# Mutating a minibinder against a 2Fe-2S ferredoxin

The target was a 2Fe-2S-type ferredoxin from Cytophagales.

Target sequence: MPKITIKNLNNQEVDLYDPNKSVLQHLGEAYIDWMQACGGKGRCTTCAMVVHNGTQYLNVLTAAEEKFKNLGRLNSNQRLACQCVASGDIVISTPEKYQLPHVNYSDN

Starting binder sequence: QTKKEKAKKLYAKAKEKLEKLAKKKGVELKEEYLSELRKAVKSVDEGSPEYKVLLSRLAILQGYIALEAMEDDNVDEESVSNIVRIYFRLAN

All structures and outcomes below were predicted by computation, and none was measured in an experiment.

## Step 1: Ala66Lys

With Ala66Lys, the binder was predicted to grip the target far worse than the starting design, which remained the template. Ala66, on helix 3, had only grazed target Met35 and Thr46, and the lysine variant could not be placed reliably. A long, charged side chain probably found no room beside the nonpolar methionine.

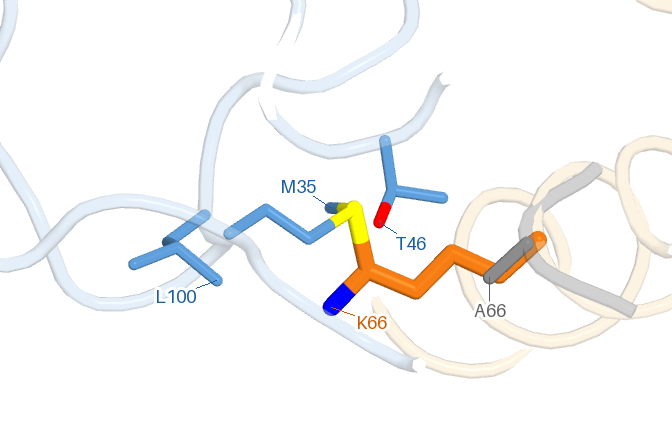
Ala66Lys, with the old side chain in gray, the new one in orange, and target Met35, Thr46 and Leu100 in blue. These views use one predicted model apiece and draw its polar contacts as dashes; the text goes by what most predictions agree on, which may be fewer bonds.

## Step 2: Lys42Gln/Glu78Lys/Leu90Phe

In this binder, Lys42Gln/Glu78Lys/Leu90Phe did not appreciably alter predicted binding. Gln42 kept the hydrogen bond to the backbone of target Tyr105 but lost the salt bridge to Asp107, and Lys78 gave up the bridge to target Lys41. Phe90 still rested on target Pro101 and also reached His102. Gains and losses may have cancelled, and the template was kept.

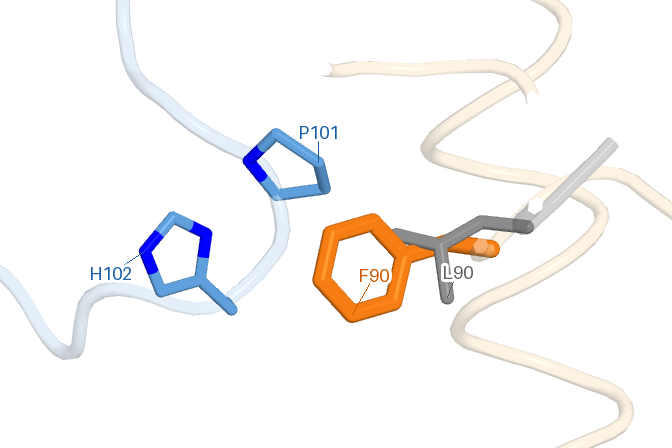
Leu90Phe beside target Pro101 and His102.

## Step 3: Leu55His/Ala69Lys/Glu71Asn

Leu55His/Ala69Lys/Glu71Asn was a probable impairment, and a large one, leaving no trustworthy model of the complex. Leu55 had lain against target Pro101. Ala69 had touched target Tyr98 while its backbone hydrogen-bonded to Thr45 and Arg73, and Glu71 had engaged target Arg43 and Lys67. Lysine may have crowded this close backbone approach, but no single mutation could be blamed.

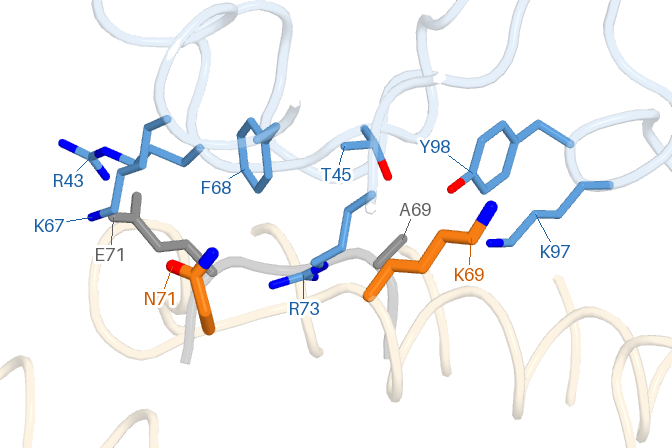
Ala69Lys/Glu71Asn overlaid on the template's pose, near target Arg43, Thr45, Lys67, Arg73 and Tyr98.

## Step 4: Gln62Leu

The Gln62Leu variant's computed binding was far weaker than the template's, and no dependable binding mode emerged. Gln62, on helix 3, had hydrogen-bonded to the backbone of target Gln99. Leucine cannot do so, and likely left a polar backbone group without a partner.

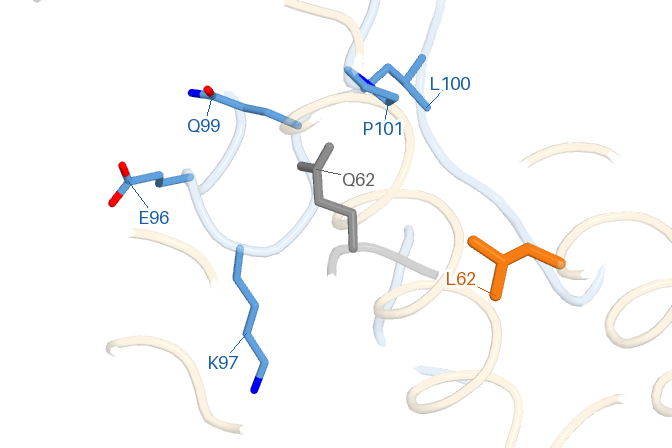
Gln62Leu overlaid on the template's pose, near target Glu96, Lys97 and Gln99.

## Step 5: Glu68Asn

With Glu68Asn, the binder was expected to hold the target about as well as before. Binder residue 68 bonded to target Arg73 through its backbone in both versions, which suggested that its side chain mattered little. The template stayed unchanged.

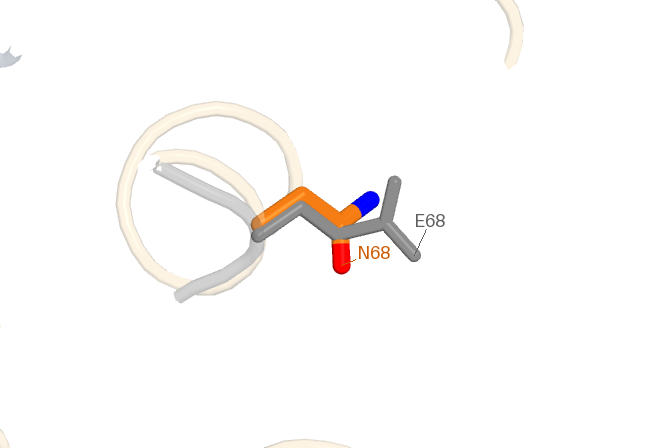
Glu68Asn, with no target residue near enough to draw.

## Step 6: Leu90Val

Leu90Val left modelled binding essentially unaltered and was not adopted. Leu90, on helix 4, had leaned on target Pro101, whereas the shorter valine made no lasting contact. The leucine's contribution was apparently small.

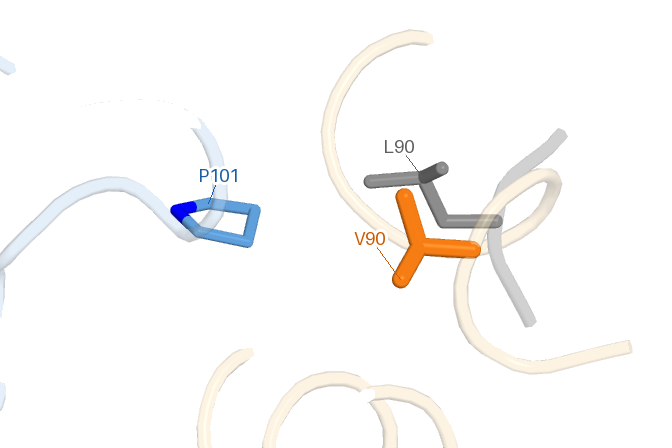
Leu90Val with target Pro101.

## Step 7: Ser35Phe/Glu78Pro/Leu90Glu

Ser35Phe/Glu78Pro/Leu90Glu came out as a probable impairment. Binder Phe35 gained packing and a backbone hydrogen bond with target Glu96, but Pro78 lost the salt bridge to target Lys41, and Glu90 no longer met Pro101. Binder Asn82 also lost its bond to the backbone of target Ala37. These losses along helix 4 may together have outweighed the gain.

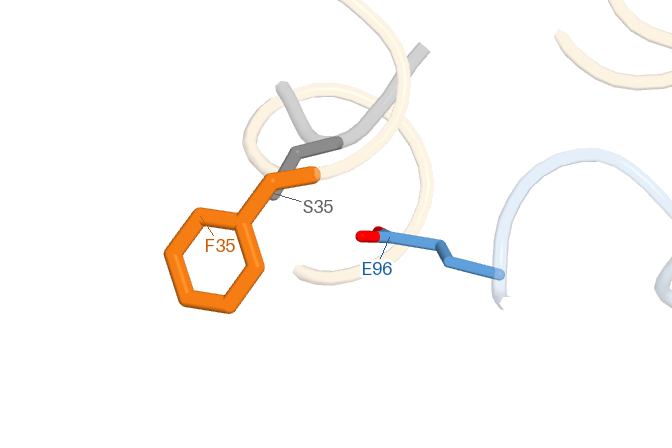
Ser35Phe next to target Glu96.

## Step 8: Met70Leu

Predicted binding of the Met70Leu variant was stronger than the template's, and it became the new template. This loop residue kept its backbone hydrogen bond to target Arg73, while binder Asn74 gained one to target Arg43. Leucine is less flexible than methionine and may have helped indirectly, by settling the loop.

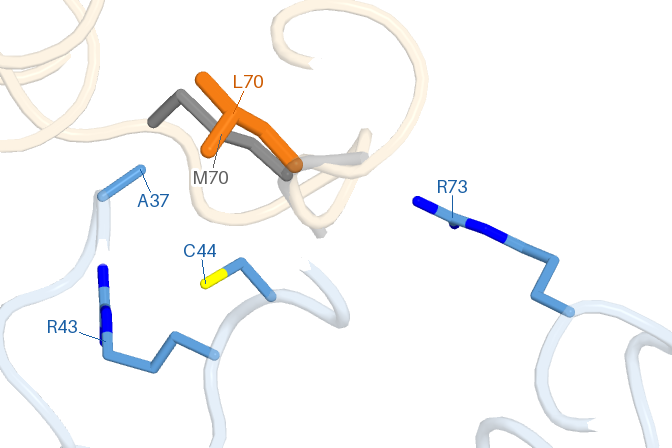
Met70Leu among target Ala37, Arg43, Cys44 and Arg73.

## Step 9: Leu55Val/Leu70His/Asp76Lys

With Leu55Val/Leu70His/Asp76Lys, the modelled grip was far worse. Val55 scarcely reached target Pro101, although His70 gained contact with target Cys44 and Lys76 lay against Arg43. Binder Asn74 lost its new bond, and Glu78 its salt bridge to target Lys41. Positive charge probably suited this basic patch poorly, though its effect was not isolated.

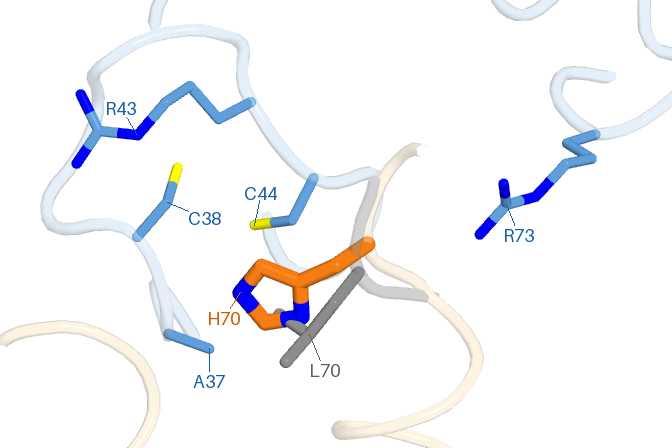
Leu70His with target Arg43, Cys44 and Arg73.

## Step 10: Tyr87Ile

In this binder, Tyr87Ile reduced predicted binding. From helix 4, Tyr87 had spanned target Met35 and Pro101; isoleucine held neither, and binder Ile86 also came away from Met35. New contacts from binder Ser35 to target Glu96 and from Leu58 to Pro101 did not compensate. The ring's reach seemed necessary to cover this nonpolar surface.

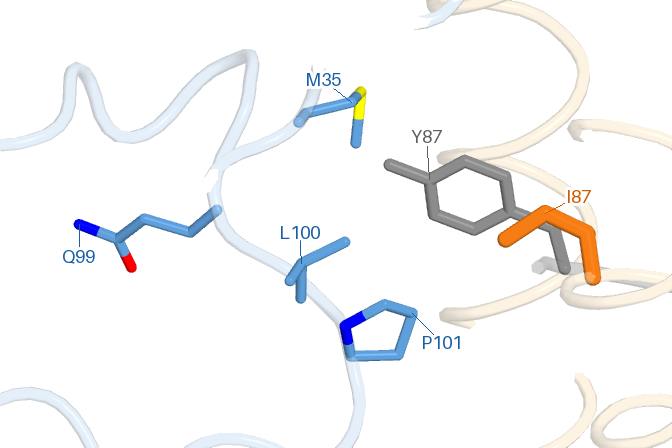
Tyr87Ile with target Met35, Gln99, Leu100 and Pro101.

## Step 11: Leu90Tyr

Leu90Tyr was a probable improvement and joined Met70Leu in the template. Tyr90 retained target Pro101 and added His102, plausibly because an aromatic ring packs well against both. Phenylalanine had made the same contacts in step 2 without a net gain, so either its companion mutations masked a benefit or the tyrosine hydroxyl mattered.

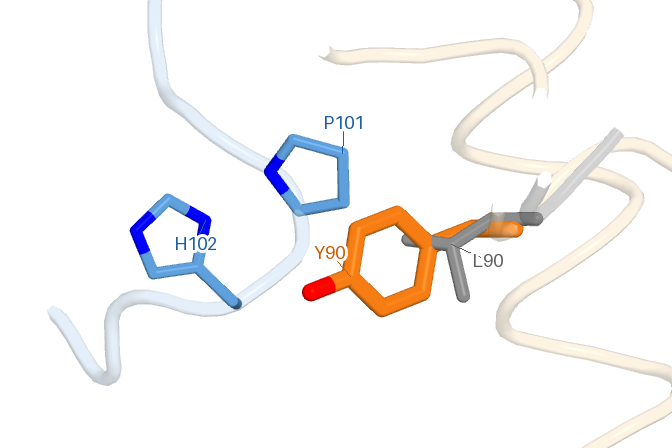
Leu90Tyr beside target Pro101 and His102.

## Step 12: Ser35Glu/Ser79Thr/Ile83Val

For the Ser35Glu/Ser79Thr/Ile83Val variant, computed binding was far weaker than the template's. Binder Glu35 replaced a backbone hydrogen bond to target Glu96 with a nearby like charge. Thr79 still touched target Ala37 but lost the bond to its backbone, Val83 shifted from Ala37 to target Met35, and binder Leu34 left target Lys97. Repulsion and a poorer fit of helix 4 could both have contributed.

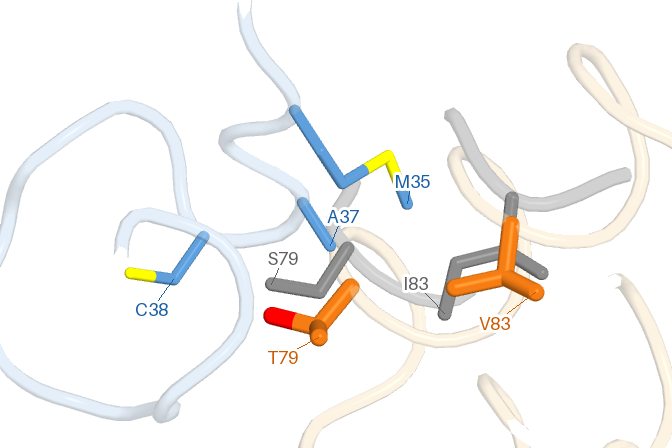
Ser79Thr/Ile83Val with target Met35, Ala37 and Cys38.

## Step 13: Leu55Phe/Ala59Glu/Asn82Leu

With Leu55Phe/Ala59Glu/Asn82Leu, the binder was predicted to hold on far worse. Phe55 stayed on target Pro101, but Glu59 lost the contact that alanine had made there. Leu82 exchanged a hydrogen bond to target Ala37 for packing. Binder Ser35 also lost its bond to target Glu96, and Lys42 released Tyr105 and Asp107. A charge near the proline may have displaced this stretch, but the mutations were not separated.

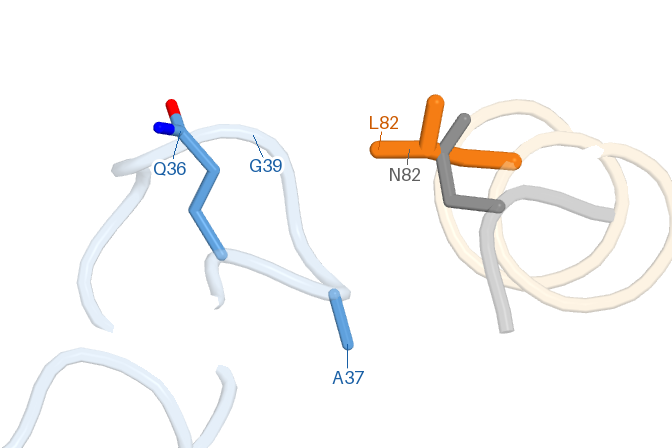
Asn82Leu with target Gln36, Ala37 and Gly39.

## Step 14: Glu68Asp

Glu68Asp made no real difference to expected binding and was not carried forward. The backbone bond to target Arg73 survived, as it had with asparagine, again pointing to a tolerant position.

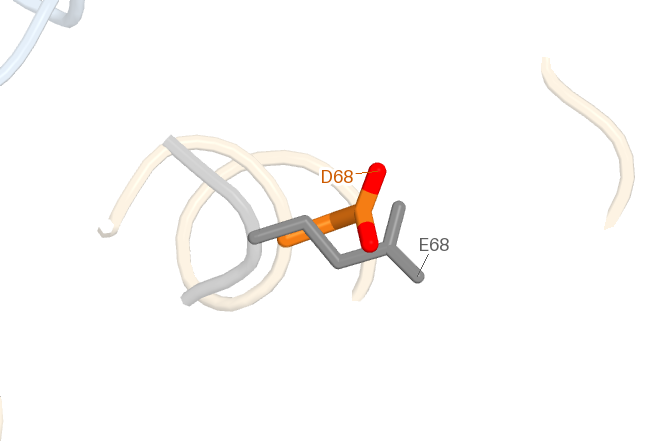
Glu68Asp, with no target residue within drawing range.

## Step 15: Lys30Ser/Tyr64Ile/Glu71Asp

Lys30Ser/Tyr64Ile/Glu71Asp was a probable improvement, and all three mutations entered the template. Binder positions 30 and 64 had no persistent target contact before or after. Glu71 had by now only brushed target Arg73, whereas Asp71 formed a backbone-to-backbone bond with target Arg43, packed against Arg43 and Phe68, and paired with Lys67. Elsewhere, binder Glu46 bonded to target Asn104 and Leu58 met Pro101, while binder Glu31 stopped packing against target Lys97. The shorter acid may have seated the loop better, though it was never tested alone.

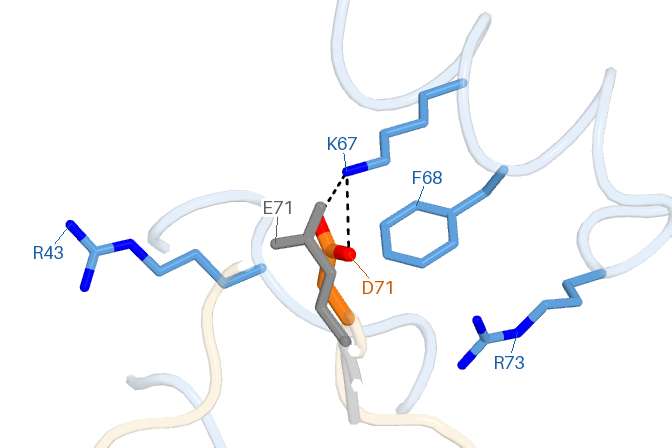
Glu71Asp among target Arg43, Lys67, Phe68 and Arg73.

## Step 16: Ser79Thr

Modelled binding of the Ser79Thr variant was far weaker than the template's. Ser79 had lightly touched target Ala37 and Cys38, and threonine pressed against both. Binder Asn82 lost its packing on Ala37, and Gln62 its bond to the backbone of target Lys97. The extra methyl group probably acted as a wedge, as it may also have done in step 12.

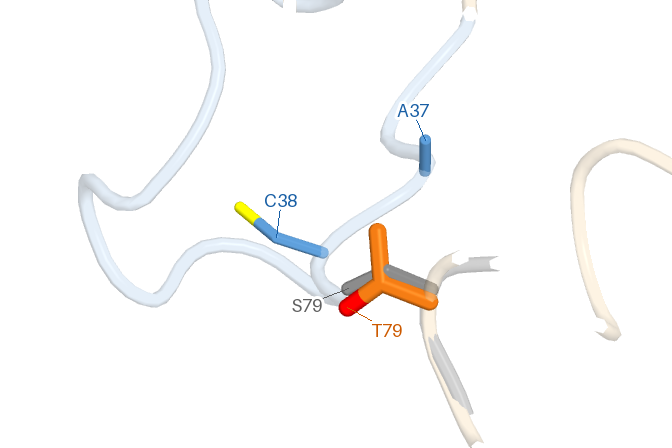
Ser79Thr next to target Ala37 and Cys38.

## Step 17: Glu46Ala

With Glu46Ala, the predicted grip was about the same, and the template was retained. Alanine removed this loop residue's hydrogen bond to target Asn104, which was apparently dispensable.

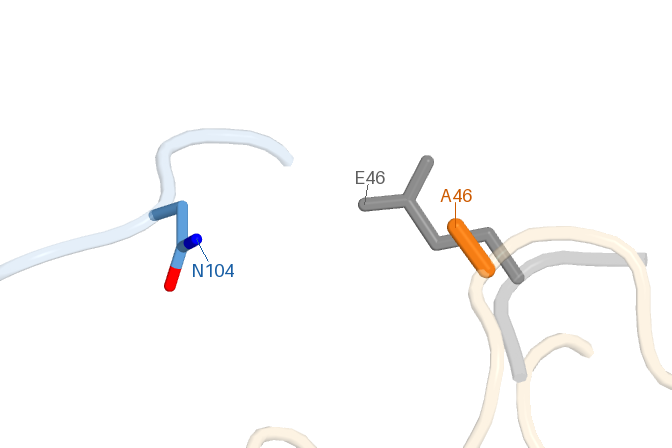
Glu46Ala with target Asn104.

## The final design

The best design was the template from step 15, carrying Lys30Ser/Tyr64Ile/Met70Leu/Glu71Asp/Leu90Tyr. It was predicted to bind far better than the starting design, with a confidently modelled interface.

Final binder sequence: QTKKEKAKKLYAKAKEKLEKLAKKKGVELSEEYLSELRKAVKSVDEGSPEYKVLLSRLAILQGIIALEALDDDNVDEESVSNIVRIYFRYAN

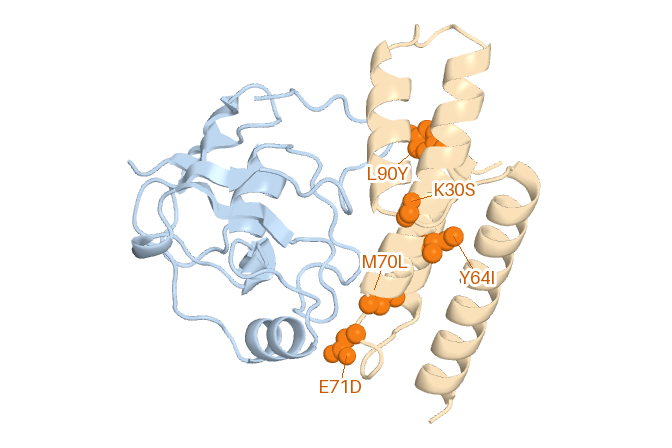
The whole final complex, with the target in pale blue, the binder in pale orange and side chains that differ from the start as orange spheres.

## What the target wanted from a binder

The predictions favored nonpolar cover for target Met35, Pro101 and His102, supplied by binder Leu55, Leu58, Ile86 and the aromatic Tyr87 and Tyr90. Nearby target backbone called for polar partners, notably binder Gln62 and also Arg38, which was never varied. Binder Asn82 served the backbone of target Ala37 in the same way.

Around the target's basic Lys41, Arg43, Lys67 and Arg73, the favored binder made backbone hydrogen bonds from residues 68 to 71, with leucine at 70 and acidic side chains at 71, 73, 76 and 78. Binder positions 46 and 68 tolerated the substitutions tried.

The predictions favored keeping binder Ala66 and Ser79 small, and argued against leucine at 62 or losing the ring at 87. Less certainly, because these came only in combinations, they disfavored lysine at binder positions 69 and 76 and glutamate at 35 and 59.